# Interface edits in a nanobody against ribosomal-protein-alanine N-acetyltransferase

The target is a ribosomal-protein-alanine N-acetyltransferase from Candidatus Glassbacteria, and the binder is a 124-residue nanobody (VHH).

Target sequence: MPPKESRQRRKLKVKVVPLAMEHLDAVMEIEQEAFTTPWLRDSFVKLLENPATINFVALNAGRVVGYSCTWFVIDSAELGNIAVSSACQGQGVGRCLMDITMRACRRQNVESLFLEVRSSNSRAVELYEHYGFSSIGLRPGYYSDPREDALIMKLKL

Starting binder: QVQLQESGGGLEQAGDSLRLSCAASGLTSRLVVAGWFRQAPGKEREFVAYIKLIIGRTYYTNSVKGRFTISRDNAKNTVYLQMNSLKPEDTAVYYCARSSSFYWLEDEESYDYWGQGTQVTVSS

Predicted starting complex, target first:
Amino acid sequence: MPPKESRQRRKLKVKVVPLAMEHLDAVMEIEQEAFTTPWLRDSFVKLLENPATINFVALNAGRVVGYSCTWFVIDSAELGNIAVSSACQGQGVGRCLMDITMRACRRQNVESLFLEVRSSNSRAVELYEHYGFSSIGLRPGYYSDPREDALIMKLKL
Amino acid sequence: QVQLQESGGGLEQAGDSLRLSCAASGLTSRLVVAGWFRQAPGKEREFVAYIKLIIGRTYYTNSVKGRFTISRDNAKNTVYLQMNSLKPEDTAVYYCARSSSFYWLEDEESYDYWGQGTQVTVSS
């Protein structure tokens, strides 16, 4: 008898707030879980010190379950990092982070939002396509461990 | 107005190392990418490497991967190119450049400001 199809979990209640120093230990745990070549803690510290960046955490019952980092130049922005704890994936956390990122971009009068993603990351690509991102190019061998192309995606706002 | 000044070029033997510097002055807060390009005699200028200055993310043309390292010192508003294991094929005028663009950073048209270049010559 084939297994039943998995259902998407119920939407997790999250509060999205500015990423702050007190969140960094939990952010680093998720970063190291999510990526084979994680950012260093100091990289996040430098982002918090940079006024051209807007960074968020998603909290569930006071626990960090996801985060995003975005930076702005004139009328463009780049979503530099976004991750959700593996235990909380498929429960709407990524969408919550994307929704507030879109709102921040609109407040900054951003016309184009860019991102880079492993070409094999189908879950992330599907999320971005849902928000209207489309592929505009490819960076051969951009990622390491394993070596992989990056898909360059753009959204007009 | 933004000005970029390369330095550190010179004559080297194959297998040697050389470090180029690119100091920037003027209003650079919106220039979020720095790049290095090179032009060998009789050839078109070609991409070498870029660095995204906010997080330090780098990308290299294939012929220099593992030999060249781009880096930055934001406090000095300076970008470096460390060139190890030099080959005669690395002989070129090296140009630094800065961009406010996130798109097509291997294309020189994406760069807003350029230095005047520094000569690197590698003899066998």
């Amino acid at each position: 008898m084939p297994p039943k199809e998995s259902r998407q979990r119920r939407k997790l209640k999250v509060k999205v707030v500015p990423l702050a120093m007190e969140h960094l230990d939990a952010v680093m745990e998720i970063e190291q879980e999510a990526f084979t070549t994680p950012w260093l803690r100091d990289s996040f510290v430098k982002l918090l010190e940079n006024p051209a960046t807007i960074n968020f955490v998603a909290l569930n019952a006071g626990r960090v379950v996801g985060y995003s980092c975005t930076w702005f130049v004139i009328d463009s922005a780049e979503l530099g990092n976004i991750a959700v704890s593996s235990a909380c994936q498929g429960q709407g956390v990524g969408r919550c982070l994307m929704d507030i990122t879109m709102r921040a971009c609109r407040r900054q009068n951003v016309e184009s939002l860019f991102l880079e993603v492993r070409s094999s990351n189908s879950r992330a690509v599907e999320l971005y396509e849902h928000y209207g991102f489309s592929s505009i190019g490819l960076r051969p061998g951009y990622y390491s461990d394993p070596r992989e192309d990056a898909l360059i995606m753009k959204l007009k706002l | 107005q933004v000005q970029l000044q390369e330095s550190g070029g010179g004559l080297e033997q194959a297998g040697d190392s050389l470090r180029l510097s690119c100091a920037a002055s003027g209003l650079t807060s919106r220039l979020v990418v720095a790049g290095w390009f090179r032009q060998a005699p009789g050839k078109e200028r070609e991409f070498v490497a870029y660095i995204k200055l906010i997080i330090g993310r780098t990308y290299y043309t294939n012929s220099v991967k593992g030999r060249f390292t781009i880096s930055r010192d934001n406090a000095k508003n300076t970008v470096y190119l460390q060139m190890n294991s030099l080959k005669p094929e690395d002989t070129a005028v090296y140009y630094c450049a800065r961009s406010s663009s996130f798109y097509w950073l291997e294309d020189e048209e994406s760069y807003d400001y350029w230095g005047q270049g520094t000569q690197v010559t590698v003899s066998s």

The site lies mostly on the target's strands and loops. It combines a hydrophobic surface (W39, W71, V73, I74, F114, I136), an acidic pair (E78, E116) and a loop bearing R139, P140 and Y142. The starting binder meets the hydrophobic surface with all three CDR loops, while CDR2 also reaches the acids and the R139 loop. Numbering is sequential along each chain and follows no antibody scheme.

Every structure and effect described here comes from a computed prediction of the interface, not from measurement.

## 1. R30N

The R30N mutant's predicted affinity is higher than that of the starting design. In CDR1, arginine rests against target I74, whereas asparagine lies against the neighboring V73. A short, neutral side chain may suit this hydrophobic patch better than a long, charged one. The edit is carried forward.

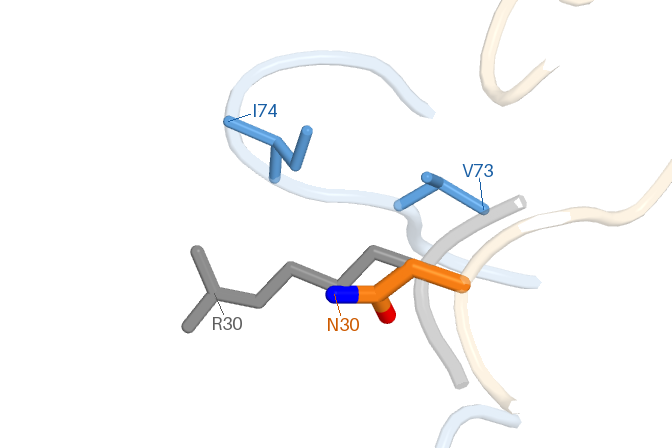
R30N beside target V73 and I74, with the old side chain in gray, the new one in orange and target residues in blue. Each close-up shows one of several predicted models, with close polar atoms joined by dashes; some don't hold up in repeat predictions, and the text doesn't count them.

## 2. I55L, Y59D

The computed effect of I55L with Y59D is strongly unfavorable for binding. In the best design so far, these CDR2 positions touch different regions: I55 meets target W39, while Y59 lies against target R139 and Y142 and hydrogen-bonds to the P140 backbone. The mutant cannot be placed reliably. Losing the tyrosine ring is a plausible cause, though neither edit is isolated. Both are dropped.

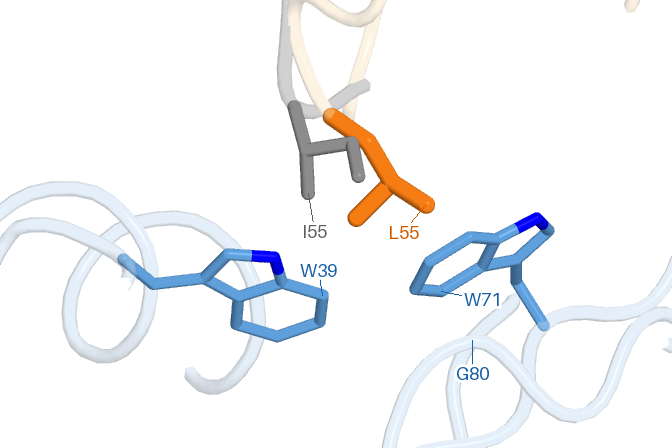
I55L overlaid on the earlier design's pose, with target W39, W71 and G80.

## 3. K52Y, Y59R, Y103D

When K52Y, Y59R and Y103D are applied, binding is expected to weaken sharply. Beforehand, binder K52 forms salt bridges with target E78 and E116, and Y59 holds the R139 loop. In CDR3, Y103 hydrogen-bonds to target E78 and contacts F114, E116, R139 and I152. No dependable pose emerges, perhaps because the edits remove a positive charge and add a negative one beside the acidic pair. None is kept.

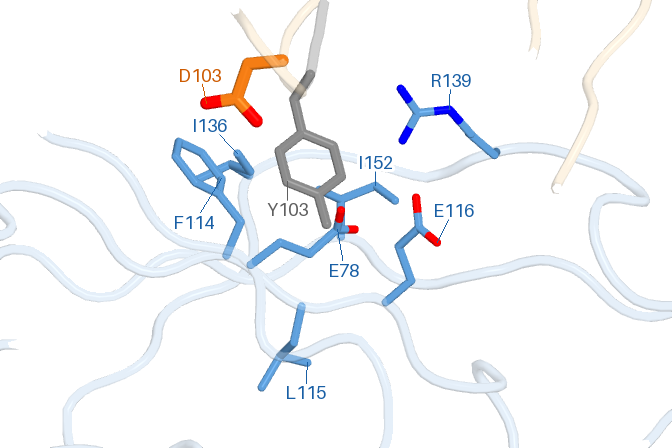
Y103D overlaid on the earlier design's pose, with target E78, F114, E116, R139 and I152.

## 4. I54F, I55D, W104G

Together, I54F, I55D and W104G make the binder superior in predicted binding to the best design so far. Where I54 touches only target W71, F54 also reaches L47, A52 and T53, suggesting that the ring fills this surface better. D55 keeps the contact with target W39 and adds W71. In CDR3, W104 gives up target I136, and the glycine only grazes R139.

Salt bridges also appear from binder R57 to target E78 and from binder E106 to target R139. This comparison cannot divide the credit, and all three edits are carried forward.

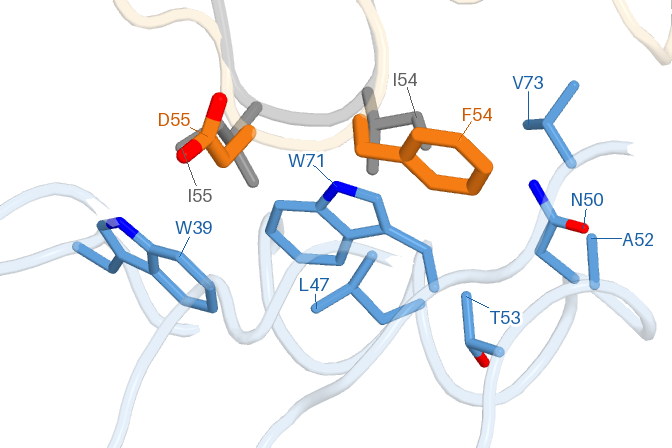
I54F and I55D among target W39, L47, A52, T53 and W71.

## 5. Y50R

If the binder acquires Y50R, the modelled complex becomes less stable. This CDR2 tyrosine hydrogen-bonds to target R139. Arginine gains a salt bridge with target E116 but brings its positive charge close to R139, and the repulsion may outweigh the new pairing. The edit is not retained.

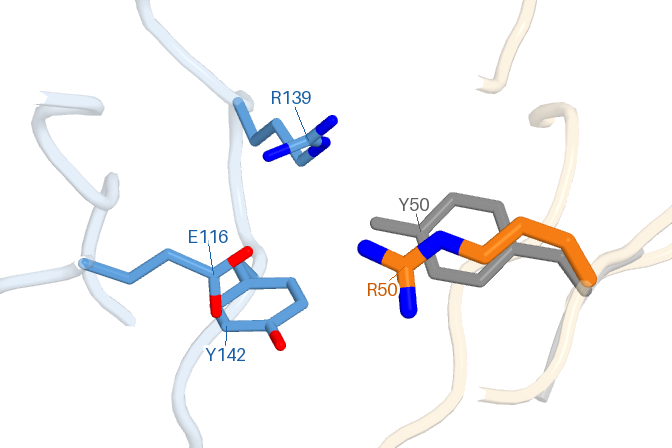
Y50R near target E116, R139 and Y142.

## 6. N30D, Y59L, S100Q

Judged against the best design so far, the N30D, Y59L, S100Q mutant has a looser predicted hold. Binder position 30 moves from target V73 to I74, and Q100 in CDR3 settles on I74, which serine only brushes. L59 keeps target Y142 but loses R139 and the hydrogen bond to P140. The salt bridges of binder R57 and E106 also disappear. Reduced contact with the R139 loop may contribute, but the causes cannot be separated. The set is discarded.

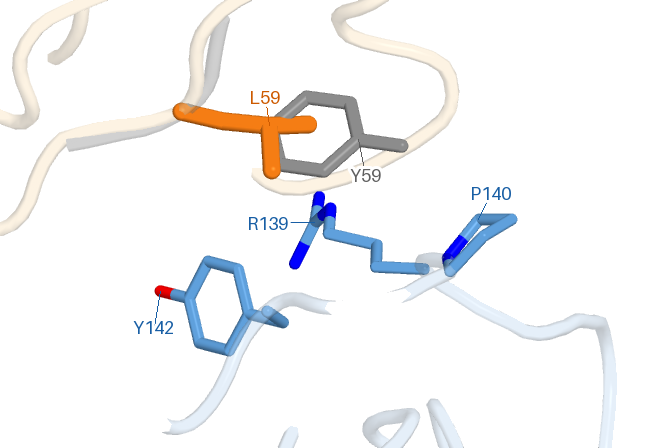
Y59L beside target R139, P140 and Y142.

## 7. F54Y, R57T

With F54Y and R57T, predicted affinity is far lower, and the binder has no reliable placement. F54Y adds a hydroxyl to a ring seated against target L47, A52, T53 and W71, where a polar group may fit poorly. R57T removes the charge that pairs with target E78 and E116. Either could matter, and neither is kept.

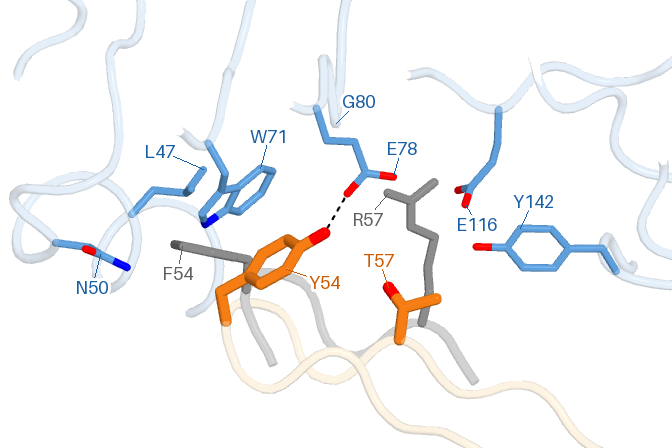
F54Y and R57T with target L47, W71, E78 and E116.

## 8. D55R, L105W, E106Y

The combination of D55R, L105W and E106Y is computed to be highly unfavorable for binding. Before the edits, D55 lies against target W39 and W71, L105 skims target R139, and E106 forms a salt bridge with that arginine. All three replacements are bulkier, and tyrosine cannot supply the negative charge. Crowding or lost charge pairing is plausible, but there is no trustworthy pose to check. The best design so far stands.

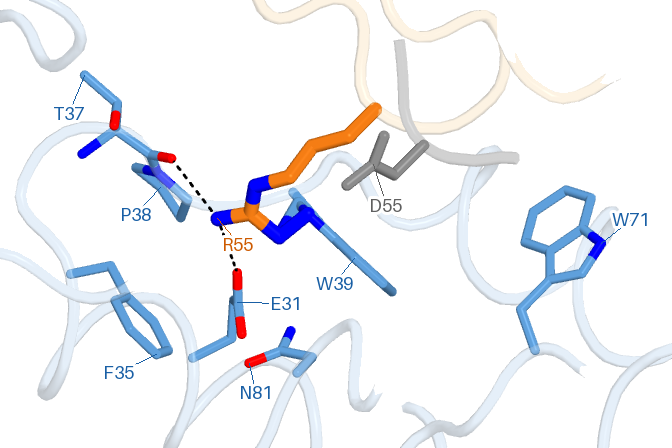
D55R with target E31, F35, W39 and W71.

## 9. V32I, T58V, Y59F

Applying V32I, T58V and Y59F is expected to weaken binding. Binder position 32 still contacts target V73, and position 58 remains marginal to target Y142. F59 preserves the ring contacts with target R139 and Y142 but lacks the hydroxyl to bond with the P140 backbone. Binder Y50 gains packing against R139, while E106 loses its salt bridge. The missing polar contacts may explain the decline, although the other two edits could contribute. All three are dropped.

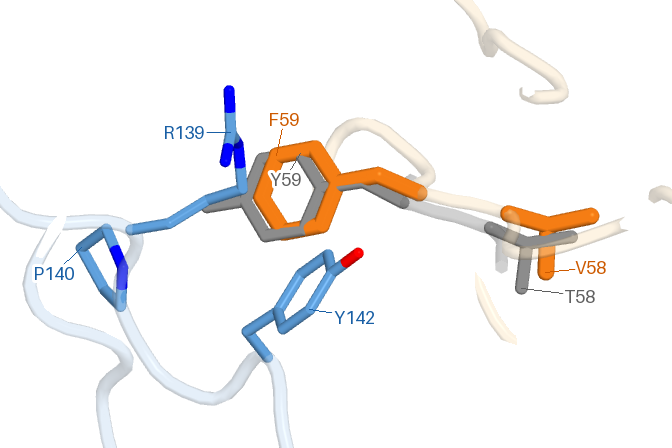
Y59F and T58V near target R139, P140 and Y142.

## 10. V32I, T58V, L105W

In predicted binding, V32I, T58V and L105W leave the binder inferior to the best design so far. I32 stays on target V73, V58 makes no lasting contact, and W105 lies more fully against target R139 than leucine does. Hydrogen bonds to target Y142 and R139 appear elsewhere, but binder N30, F54 and R57 lose target V73, A52 and E78, respectively. V32I and T58V recur from the previous mutant, which casts suspicion on them without isolating either. Nothing is carried forward.

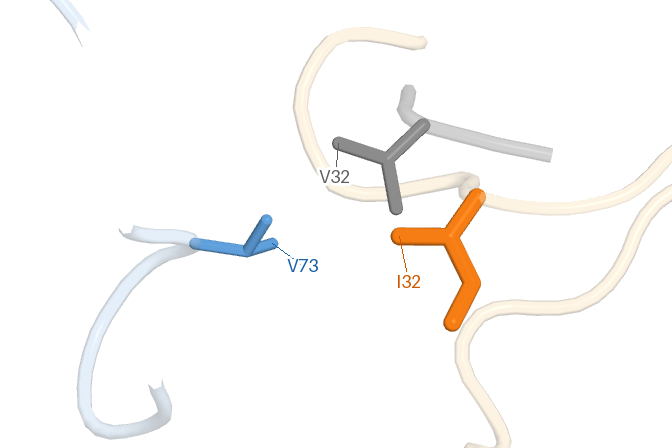
V32I beside target V73.

## 11. S100A, L105F

With S100A and L105F, the modelled complex is about as stable as before. Alanine gives up serine's faint contact with target V73 and I74. F105, like leucine, only brushes target R139, and it also grazes E116. Both positions appear peripheral. Binder R57 loses its salt bridges while Y50 and F54 gain packing, so those bridges may be dispensable or compensated. The edits are not adopted.

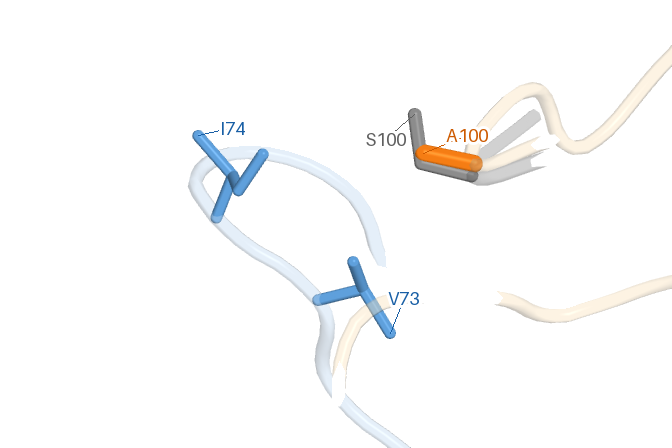
S100A near target V73 and I74.

## 12. V32I, F102Q

The V32I, F102Q mutant's predicted hold is much looser than that of the best design so far. Position 32 again stays on target V73. F102 in CDR3 sits among target W71, V73, S76, A77, E78 and F114, whereas glutamine retains only F114. Binder F54 also loses target A52. A flexible, polar side chain probably cannot replace the ring in this pocket, though V32I may share the cost. Both edits are discarded.

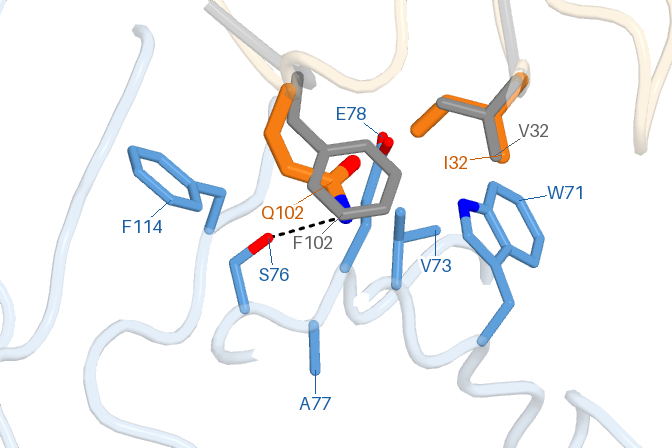
F102Q and V32I with target W71, V73, S76, A77, E78 and F114.

## 13. K52N, F54Y

Computed affinity falls steeply with K52N and F54Y, and no convincing pose is found. Asparagine cannot reproduce lysine's salt bridges with target E78 and E116, and tyrosine again adds polarity to the ring that meets target W71. Both mutants containing F54Y fare badly, but each also removes a positive charge facing the acidic pair, so the hydroxyl's role is unresolved. Neither edit is kept.

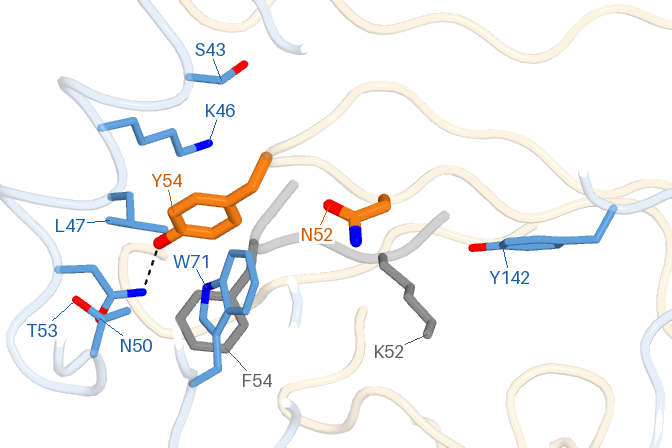
F54Y and K52N with target L47, T53, W71 and Y142.

## 14. Y50G, D112S

The predicted effect of Y50G with D112S is favorable for binding. Glycine gives up the hydrogen bond to target R139, and CDR3 position 112 has no persistent target contact before or after. Elsewhere, binder Y103 gains a backbone hydrogen bond with R139 and F54 gains target V73, although binder K52 now lies near the like charge of R139. Removing the ring may let neighboring residues settle, but the contacts do not clearly explain the gain. Both edits are carried forward.

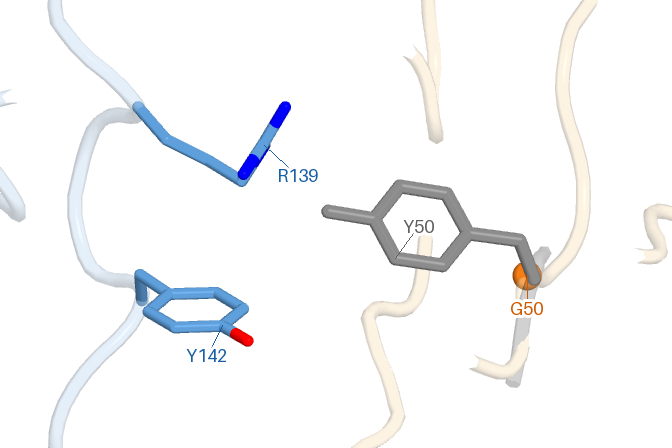
Y50G near target R139 and Y142.

## 15. N30Y, Y59R, F102N

When N30Y, Y59R and F102N are introduced, binding is predicted to weaken greatly. The original residues cover much of the site: N30 on target V73 and I74, Y59 on the R139 loop, and F102 in the pocket by target W71 and F114. The mutant's placement is too uncertain to interpret. Loss of the rings at 59 and 102 is a likely cause, and the set is dropped.

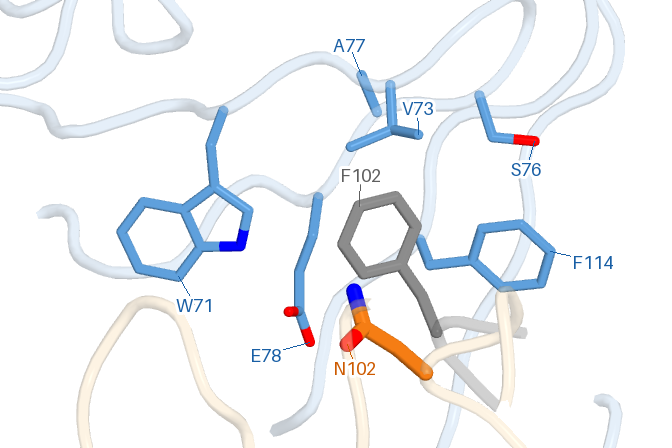
F102N overlaid on the earlier design's pose, with target W71, V73, E78 and F114.

## 16. F54G

F54G makes the binder far inferior in modelled binding to the best design so far. Phenylalanine contacts target A52, T53, W71 and V73, while glycine scarcely reaches W71. This single edit isolates the position and suggests that its hydrophobic bulk is a major support, though glycine may also loosen CDR2. F54 stays.

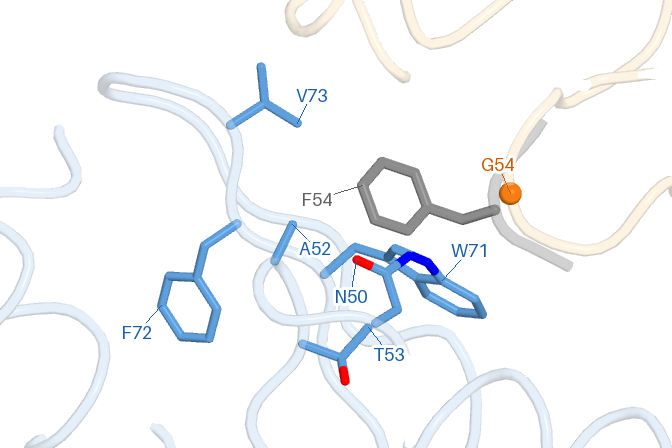
F54G among target A52, T53, W71 and V73.

## 17. G104W

If the binder regains its starting tryptophan through G104W, the complex is predicted to be much less stable. Glycine only grazes target R139. Tryptophan recovers contact with target I136, but binder F102 loses target F114. The large side chain may disturb the seating of CDR3, or the loop may need glycine's backbone freedom. The reversal suggests that W104G contributes to the gain in mutant 4, and G104 stays.

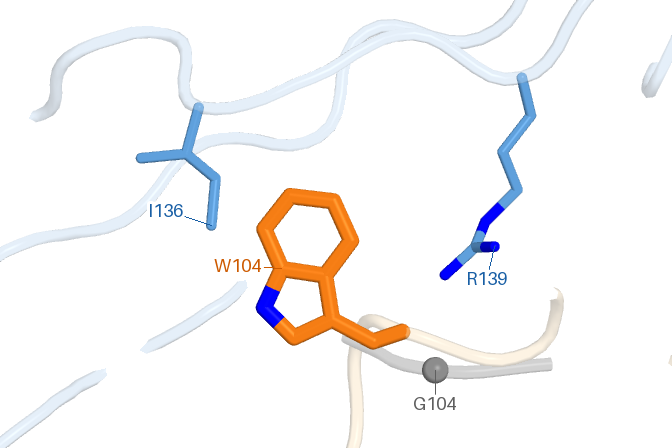
G104W beside target I136 and R139.

## 18. D55E, Y59F, F102Y

Against the best design so far, the D55E, Y59F, F102Y mutant has a far looser computed hold. E55 keeps target W39 but loses W71, and F59 retains only target Y142. Y102 gains a backbone hydrogen bond with target R139 but keeps just W71 and E78 of its pocket. The pose shifts, and binder F54 leaves target A52 and T53. The pocket may lack room for a hydroxyl, although none of these conservative edits is isolated. All are discarded.

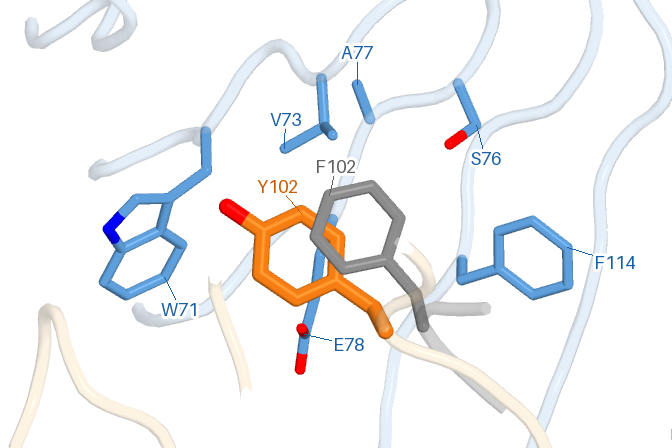
F102Y with target W71, V73, S76, A77, E78 and F114.

## Final design

The best design overall is mutant 14, which carries R30N, Y50G, I54F, I55D, W104G and D112S. It is predicted to bind far better than the starting design, and its interface is modelled with confidence.

Final binder: QVQLQESGGGLEQAGDSLRLSCAASGLTSNLVVAGWFRQAPGKEREFVAGIKLFDGRTYYTNSVKGRFTISRDNAKNTVYLQMNSLKPEDTAVYYCARSSSFYGLEDEESYSYWGQGTQVTVSS

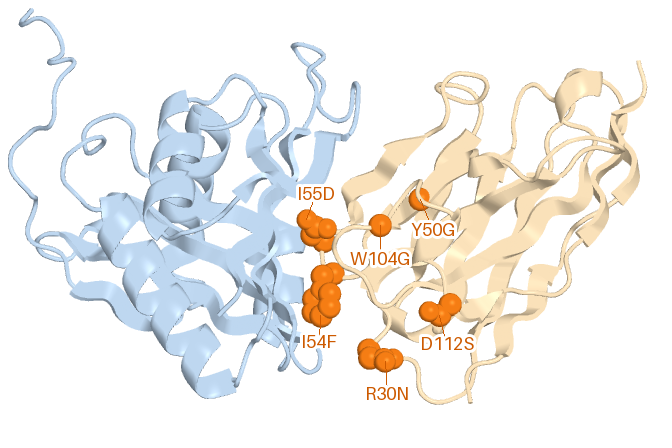
The final complex, with the target in pale blue, the binder in pale orange and side chains that differ from the start as orange spheres.

## What the target wants from a binder

The predictions favor phenylalanines at binder positions 54 and 102, both against target W71 and V73, with F102 extending to F114. They also favor glycine over tryptophan at 104, even though tryptophan makes a contact of its own. Single edits support F54 and G104, as well as asparagine over arginine at 30, while the case for F102 rests on combined edits.

Combined edits likewise point to a positive charge at binder position 52, facing target E78 and E116, and to tyrosine at 59, whose ring and hydroxyl both engage the R139 loop. Binder D55 rests on target W39 and W71, Y103 covers I136 and I152, and E106 pairs with R139. Binder R57 also meets the acidic pair, though its salt bridges can be lost without a net predicted cost.

The predictions disfavor arginine at binder position 50 beside target R139, polar replacements for F102, and loss of the ring at 54 or the charge at 52. Even conservative changes call for caution, since every mutant containing V32I, F54Y or Y59F is predicted to bind less well.